# Single and paired changes in a nanobody against a Bacillales DUF4198 domain-containing protein

The target is a DUF4198 domain-containing protein from Bacillales.

Target sequence: MSSIKGTKRKKATMTMIAVPTIIVARETSNLSGQVKVNGRPKPGIVVVFATENTFGVVIPAFTITDAKGNFTAKFRSFINPDQPGFRAVTVTAALPSFPGISASSVIAILRGPGSRNKVNRRKIVQRNSAKVRSVGKTKLVLRK

Starting nanobody: EVQLVESGGGLVQAGGSLRLSCVASGITLIGKVLAWYRQPPGNERDWVATISDDISAEADSVKGRFTVSRDNAKNTLYLQMNSLEPEDTATYYCWDFNNKIWGQGTLVTVSS

The two are predicted to dock like this:
Amino acid sequence: MSSIKGTKRKKATMTMIAVPTIIVARETSNLSGQVKVNGRPKPGIVVVFATENTFGVVIPAFTITDAKGNFTAKFRSFINPDQPGFRAVTVTAALPSFPGISASSVIAILRGPGSRNKVNRRKIVQRNSAKVRSVGKTKLVLRK
Amino acid sequence: EVQLVESGGGLVQAGGSLRLSCVASGITLIGKVLAWYRQPPGNERDWVATISDDISAEADSVKGRFTVSRDNAKNTLYLQMNSLEPEDTATYYCWDFNNKIWGQGTLVTVSS
Repeated sequence: MSSIKGTKRKKATMTMIAVPTIIVARETSNLSGQVKVNGRPKPGIVVVFATENTFGVVIPAFTITDAKGNFTAKFRSFINPDQPGFRAVTVTAALPSFPGISASSVIAILRGPGSRNKVNRRKIVQRNSAKVRSVGKTKLVLRK
Repeated sequence: EVQLVESGGGLVQAGGSLRLSCVASGITLIGKVLAWYRQPPGNERDWVATISDDISAEADSVKGRFTVSRDNAKNTLYLQMNSLEPEDTATYYCWDFNNKIWGQGTLVTVSS
């Protein structure tokens, strides 16, 4: 009789960020976030991740919030290094216990250098990151 | 055609056990995040359990009584339900988070 009222009264929110939001091919971005229920961080909540799996994967595929309601995972890129430009990929987290609650992060994957040569990846990511921010005048950033 | 087909539901006395199956066709379950949900009469669908290749989790209301598992060779997801209670009465559905596909459901009725 009263079970319907109890079920409909819980409210959940979730946040998630990706750091970094710009990576080179085959690199990872660290995902982290928090789940709150009725305004308070909630441990023991399952968080499921989904992404456009052609370009990468999230590891683990789902996780459980810790004592402070926090969760972490990693997105790893599979991008083919011969593809030109960059590819934006959305990673979405969902809560099986709270349908309709989700959070998303967008990760830009830059084309990597030649697959057989090692390069200074920190320098490439920083330079390409600056280009992405500064290309507000290009098709990738300007609009449209 | 991609399908998820549940079976194993039925009428059972309180304290009894049932094993539900969800057979996938047109897709492999490997690499997927899969779940069981249930919909009690007149209510919304509730999460029951989730499983990936590596780990599983069950809702607090069924933990210790229900176990989700899979058999990759048979492309089948399972839900073992023990110590059933009348409150477990629902239509049980399997769900694929990756392909966003529901099964048709199987009815479980637990009598007192």

Structures and effects on binding alike are computed, the effects coming from how a structure prediction model scores the interface, and nothing here is measured.

## CDR2 and CDR1 against A61, F62 and V48

The first mutant carries S52->Y + S56->N, both in CDR2 of the binder. Set against the reference, which is the starting design here and the best design so far in every later comparison, it is expected to be a weaker binder. In the reference, S52 makes only marginal contact with target residues A61 and F62, and S56 only grazes F62. Y52 settles firmly against both A61 and F62, while N56 still does little more than graze F62. The added aromatic contact therefore does not bring a better prediction, and the contacts do not show why. Because the two changes arrive together, neither can be blamed alone. The reference stays as it was.

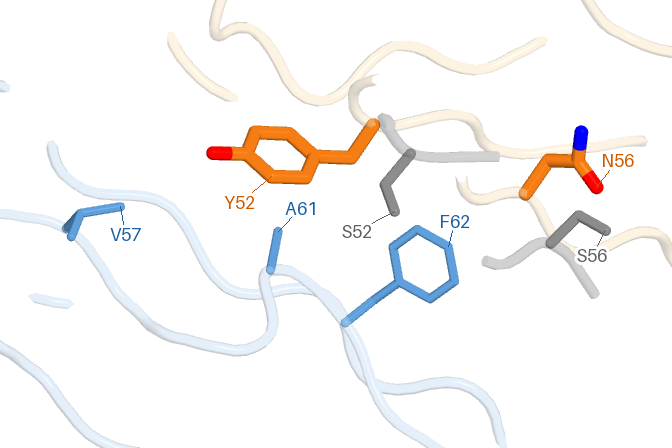
S52->Y + S56->N near target residues V57, A61 and F62, with the old side chains in gray, the new ones in orange and the target in blue. Each close-up shows one of several predicted models, with close polar atoms joined by dashes; the description keeps to bonds found in a majority of the models.

The next mutant has one change, V33->L, in CDR1. It is expected to be a much weaker binder than the reference. V33 sits against V48 of the target, one nonpolar side chain on another. Leucine keeps the nonpolar character but is larger, and with it the model no longer gives a placement that can be trusted. A plausible inference is that the space beside V48 suits valine's size better than leucine's. The valine is kept.

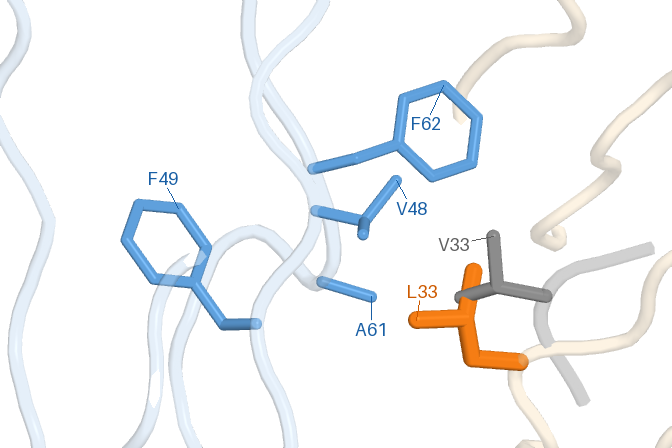
V33->L near target residues V48, F49, A61 and F62.

S52->V returns to the middle of CDR2, this time with S56 left alone. This mutant, too, is expected to bind much more weakly than the reference. The serine it replaces is small and polar and has only slight contact with A61 and F62. Valine is nonpolar and might be expected to suit those two residues, yet the model finds no reliable arrangement for the complex. With no dependable contacts to read, the reason stays open. S52 remains in the reference.

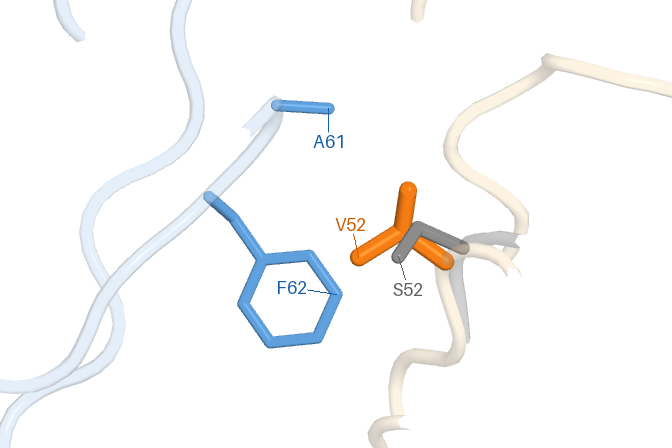
S52->V near target residues A61 and F62, with the mutant laid onto the earlier design's pose.

## CDR2 and CDR3, from F62 to P96

A further mutant joins T50->I in CDR2 to F97->A in CDR3, and its predicted binding is much weaker than that of the reference. In the reference, T50 rests against F62 of the target, and F97 lies across V48 and P96. Neither replacement can be placed with confidence. Alanine is far smaller than phenylalanine, so lost contact with V48 and P96 is a reasonable suspicion, but the isoleucine changes at the same time and the two effects cannot be separated. Neither change is carried forward.

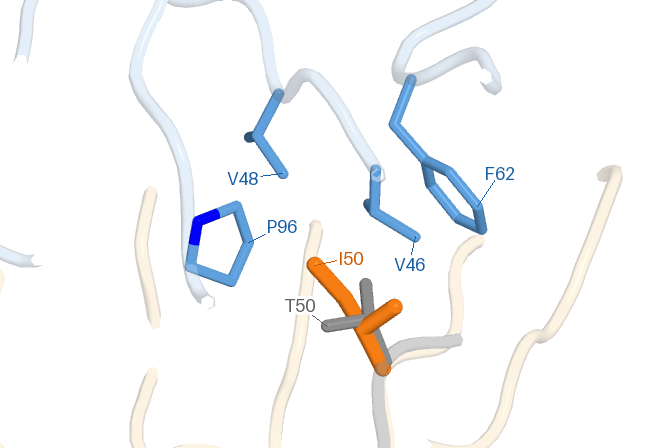
T50->I, from the mutant that also carries F97->A, near target residues V46, V48, F62 and P96, laid onto the earlier design's pose.

S56->N is now made by itself, in CDR2. The mutant is expected to be a weaker binder than the reference, so asparagine is unfavorable here even without a change at position 52. The contact itself hardly differs: serine and asparagine both touch F62 only lightly. What does change is the pose, as the binder shifts on the target. Asparagine is the larger of the two polar side chains, and its extra size may disturb the fit, though the contacts alone do not establish this. S56 stays.

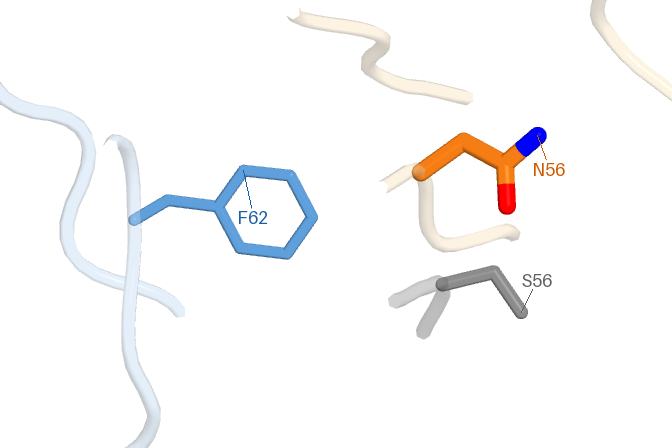
S56->N near target residue F62.

I55->T + F97->L changes CDR2 and CDR3 together. Compared with the reference, this mutant is expected to be a much weaker binder. I55 leans on F62 of the target, while F97 covers V48 and P96. Once both are replaced, the model offers no placement worth relying on. Threonine is more polar than isoleucine, and leucine lacks the aromatic ring of phenylalanine, so either could cost nonpolar contact. Which of them matters cannot be told from this pair, and the reference is unchanged.

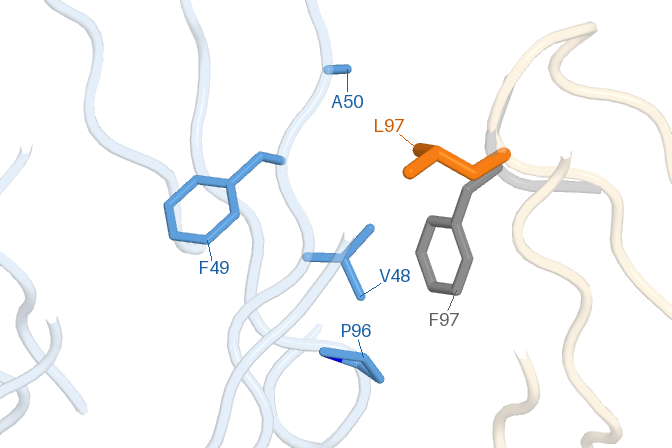
F97->L, from the mutant that also carries I55->T, near target residues V48, F49, A50 and P96, laid onto the earlier design's pose.

In the mutant S52->M + F97->V, CDR2 gains a longer nonpolar side chain and CDR3 receives a smaller one. Its predicted binding falls far below that of the reference. S52 has little to lose, since it only brushes A61 and F62, whereas F97 has a solid contact with V48 and P96. Valine's smaller size may leave part of that surface uncovered. This is only an inference, because the pose is unreliable and the methionine is present as well. Both original residues are retained.

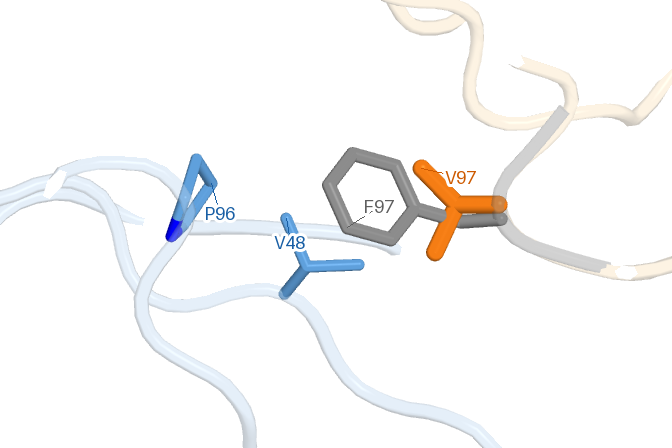
F97->V, from the mutant that also carries S52->M, near target residues V48 and P96, laid onto the earlier design's pose.

F97->L then stands alone in CDR3. The mutant is expected to be a much weaker binder than the reference, which shows that this leucine is enough to spoil the prediction in the present background. F97 lies on V48 and P96 of the target; for L97 the model produces no dependable position. Both side chains are nonpolar, but leucine is smaller and has no aromatic ring, and the loss probably reflects one or both of those differences. F97 is kept.

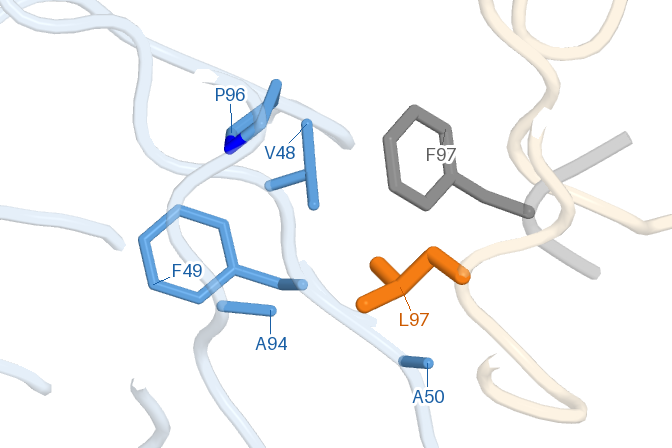
F97->L near target residues V48, F49, A50, A94 and P96.

## CDR2 position 55 beside F62

I55->K puts a long, positively charged side chain in CDR2 where a nonpolar one has been. This mutant is expected to be a far stronger binder than the reference. I55 offers nonpolar contact with F62 of the target and nothing more. K55 keeps contact with F62 and adds a hydrogen bond to that residue's backbone. The likely advantage is that lysine does two jobs: its carbon chain can lie against the phenylalanine while its polar end forms the hydrogen bond. K55 is carried forward, and the design that contains it becomes the reference.

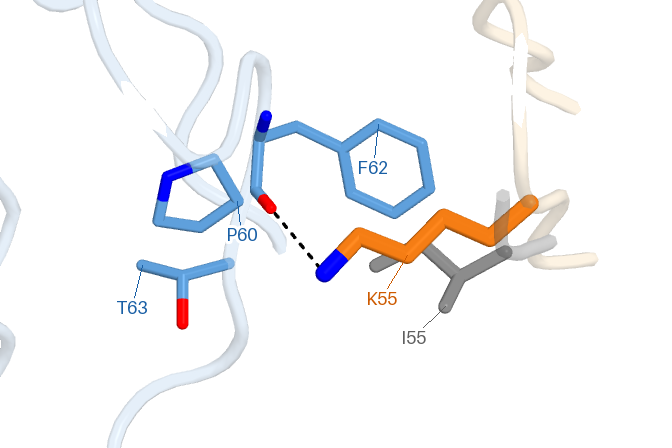
I55->K near target residues P60, F62 and T63.

## CDR1 beside V48 and A61

V33->T tests CDR1 again, now with K55 in place. The mutant is expected to be a weaker binder than the reference. V33 touches both V48 and A61 of the target in this design; T33 holds on to V48 but loses A61. Elsewhere, K55 gives up its hydrogen bond to the backbone of F62. Threonine is close to valine in size but more polar, which probably makes it a poorer partner for these two nonpolar residues. Valine stays at position 33.

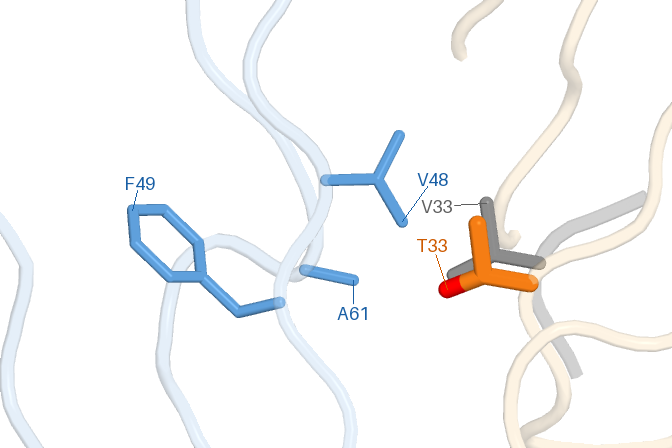
V33->T near target residues V48, F49 and A61.

T28->S + V33->T places two changes in CDR1. It, too, is expected to bind more weakly than the reference. Residue 28 has no lasting contact with the target as threonine or as serine. At position 33 the contact with A61 goes again and the one with V48 remains. Further off, the binder's E44 loses its salt bridge with R9 of the target, and A57 comes away from F62. The polar threonine at 33 is a likely contributor, as it is unfavorable by itself, but this pair does not show what the serine adds. Neither change is kept.

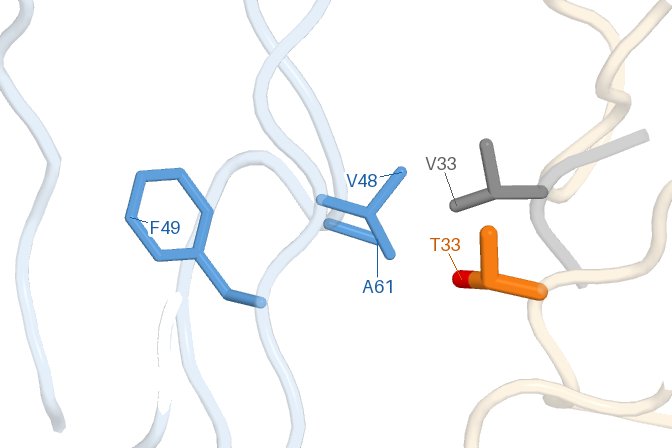
V33->T, from the mutant that also carries T28->S, near target residues V48, F49 and A61.

T28->S is also made alone, with V33 restored. Its predicted binding is about the same as that of the reference. Neither threonine nor serine at this CDR1 position keeps a contact with the target, and both are small and polar, so a negligible effect is unsurprising. The result also suggests that serine is not the main burden when it is paired with T33. The reference keeps T28.

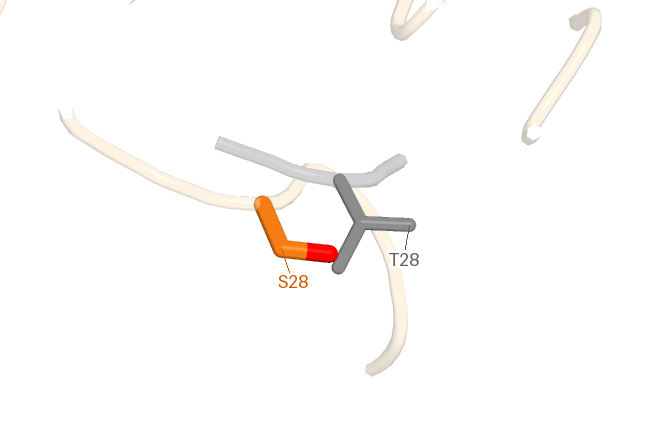
T28->S, where no target residue is close enough to be drawn.

## CDR2 and CDR3 changed together

T50->L + F97->I alters one residue in each of CDR2 and CDR3. The mutant is expected to be a much weaker binder than the reference, although its contacts look respectable. T50 touches F62 alone, whereas L50 reaches V46, F62 and P96 of the target. F97 covers V48 and P96; I97 keeps V48, loses P96 and meets A50. More nonpolar contact at position 50 thus fails to secure a better prediction. The contacts do not explain the size of the drop, and the two changes cannot be judged separately. Both are left out.

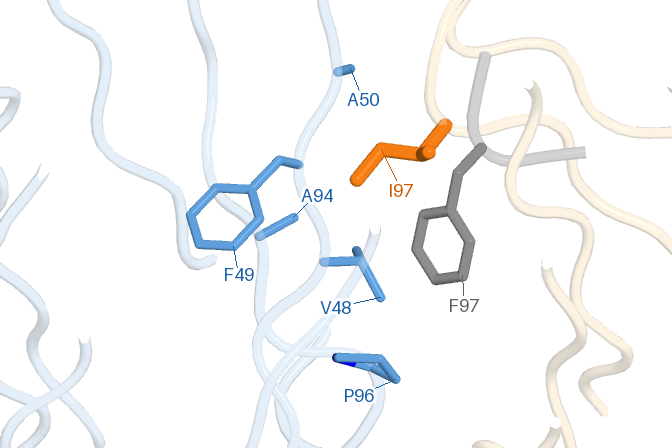
F97->I, from the mutant that also carries T50->L, near target residues V48, F49, A50, A94 and P96.

S52->R + F97->L is another pairing of CDR2 with CDR3. This mutant is expected to be a stronger binder than the reference. S52 rests on F62, while R52 forms hydrogen bonds to the backbone of F49 and V58 and lies against A61. F97 leaves V48 and P96, and L97 settles on A94 instead. The whole pose shifts: V33 gains A50, Y37 gains P99 and K55 gains A61, though K55 loses its hydrogen bond to the backbone of F62. Arginine's length and polar, charged end probably help it make the new bonds. How much the leucine contributes is not isolated. Both changes are carried forward, alongside K55, in the new reference.

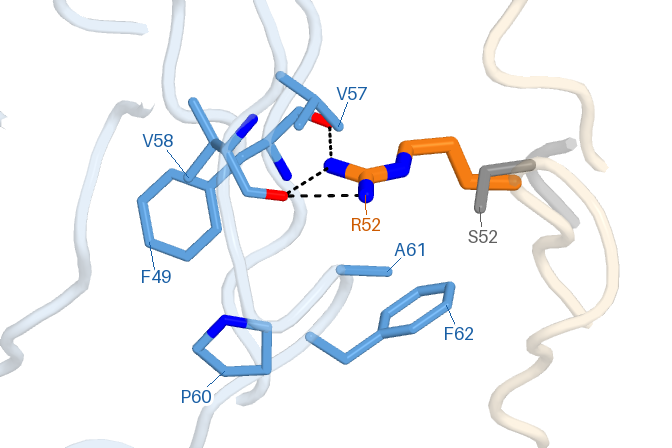
S52->R, from the mutant that also carries F97->L, near target residues F49, V57, V58, P60, A61 and F62, with the old binder laid onto the new pose.

## The centre of CDR2

I51->L exchanges one nonpolar side chain for another of the same size. The mutant is expected to bind about as well as the reference. I51 makes only a glancing contact with F62 of the target, and L51 makes no lasting one. Nearby, R52 adds contact with F62, and W102 of the binder comes to rest on P99. Such a small change in shape, at a residue that contributes little contact, plausibly has little effect. The reference retains I51.

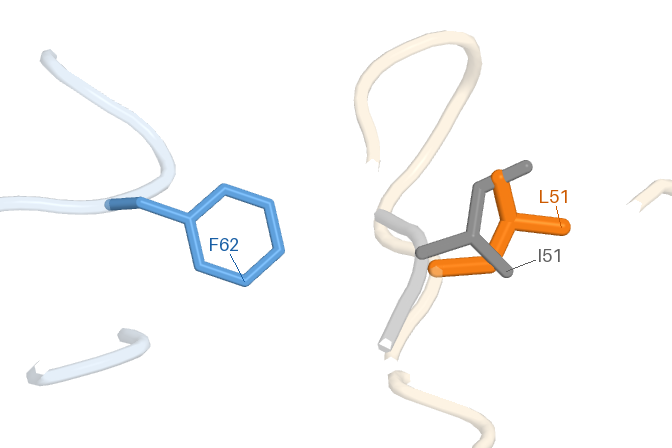
I51->L near target residue F62.

R52->S + K55->Q removes two positive charges from CDR2 while L97 stays in CDR3. It is expected to be a much weaker binder than the reference. R52 holds the backbone of F49 and V58 through hydrogen bonds and lies on A61; K55 rests against A61 and F62. For the mutant, the model gives no arrangement that can be trusted. Serine is too short to stand in for arginine's reach, and glutamine is polar but uncharged and shorter than lysine, so both losses may matter. Their shares remain unknown, and R52 and K55 are kept.

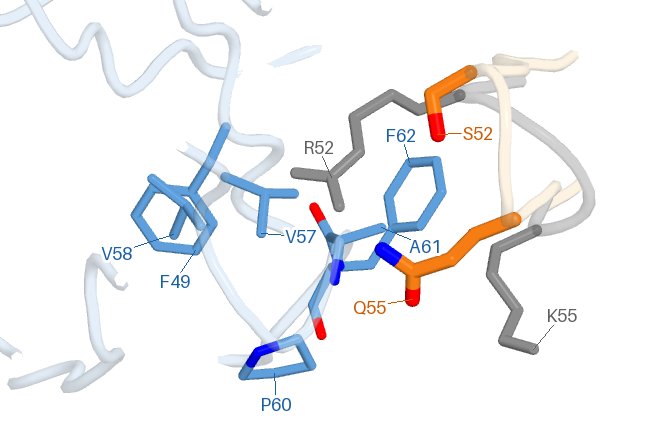
R52->S + K55->Q near target residues F49, V57, V58, P60, A61 and F62, with the mutant laid onto the earlier design's pose.

## The complete interface

The best design overall is the one carrying I55->K, S52->R and F97->L, and it is expected to be a far stronger binder than the starting nanobody. Its predicted pose is a confident one.

Final nanobody: EVQLVESGGGLVQAGGSLRLSCVASGITLIGKVLAWYRQPPGNERDWVATIRDDKSAEADSVKGRFTVSRDNAKNTLYLQMNSLEPEDTATYYCWDLNNKIWGQGTLVTVSS

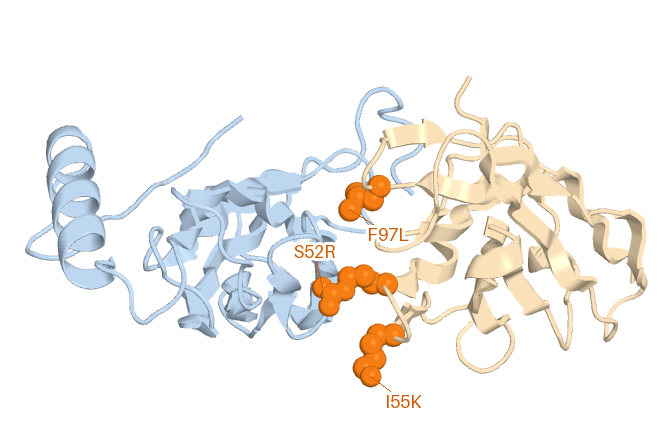
The whole final complex, with the target in pale blue, the binder in pale orange and the side chains that differ from the start as orange spheres.

## What this target wants from a binder

The predictions favor a largely nonpolar contact surface, reinforced by polar side chains that can reach the target's backbone. In CDR1, position 33 favors valine, beside V48 and A50; the larger leucine and the more polar threonine both look worse.

In CDR2, position 55 favors lysine over isoleucine, next to A61 and F62. Position 52 favors arginine, which reaches the backbone of F49 and V58, though its benefit is seen only together with L97. Valine at 52 is unfavorable in the starting background, and tyrosine and methionine there are tried only in poor pairs. Serine is the safer choice at 56, since asparagine weakens the prediction by itself. T50 sits against F62, and its larger nonpolar replacements appear only in unfavorable pairs.

Position 97 in CDR3 depends on its surroundings. Leucine is unfavorable alone in the starting design but belongs to the best one, where R52 and K55 are present and it rests on A94. It is best chosen together with position 52, not by itself.

The framework also carries part of the interface: Y37 on P96 and P99, W47 on V46 and P96, and E44 in a salt bridge with R9. None of these is varied, so keeping them is prudent but untested. Positions 28 and 51 tolerate the one mild change tried at each. The main things to avoid are extra bulk or polarity at 33, and the assumption that more nonpolar contact always means a better predicted binder.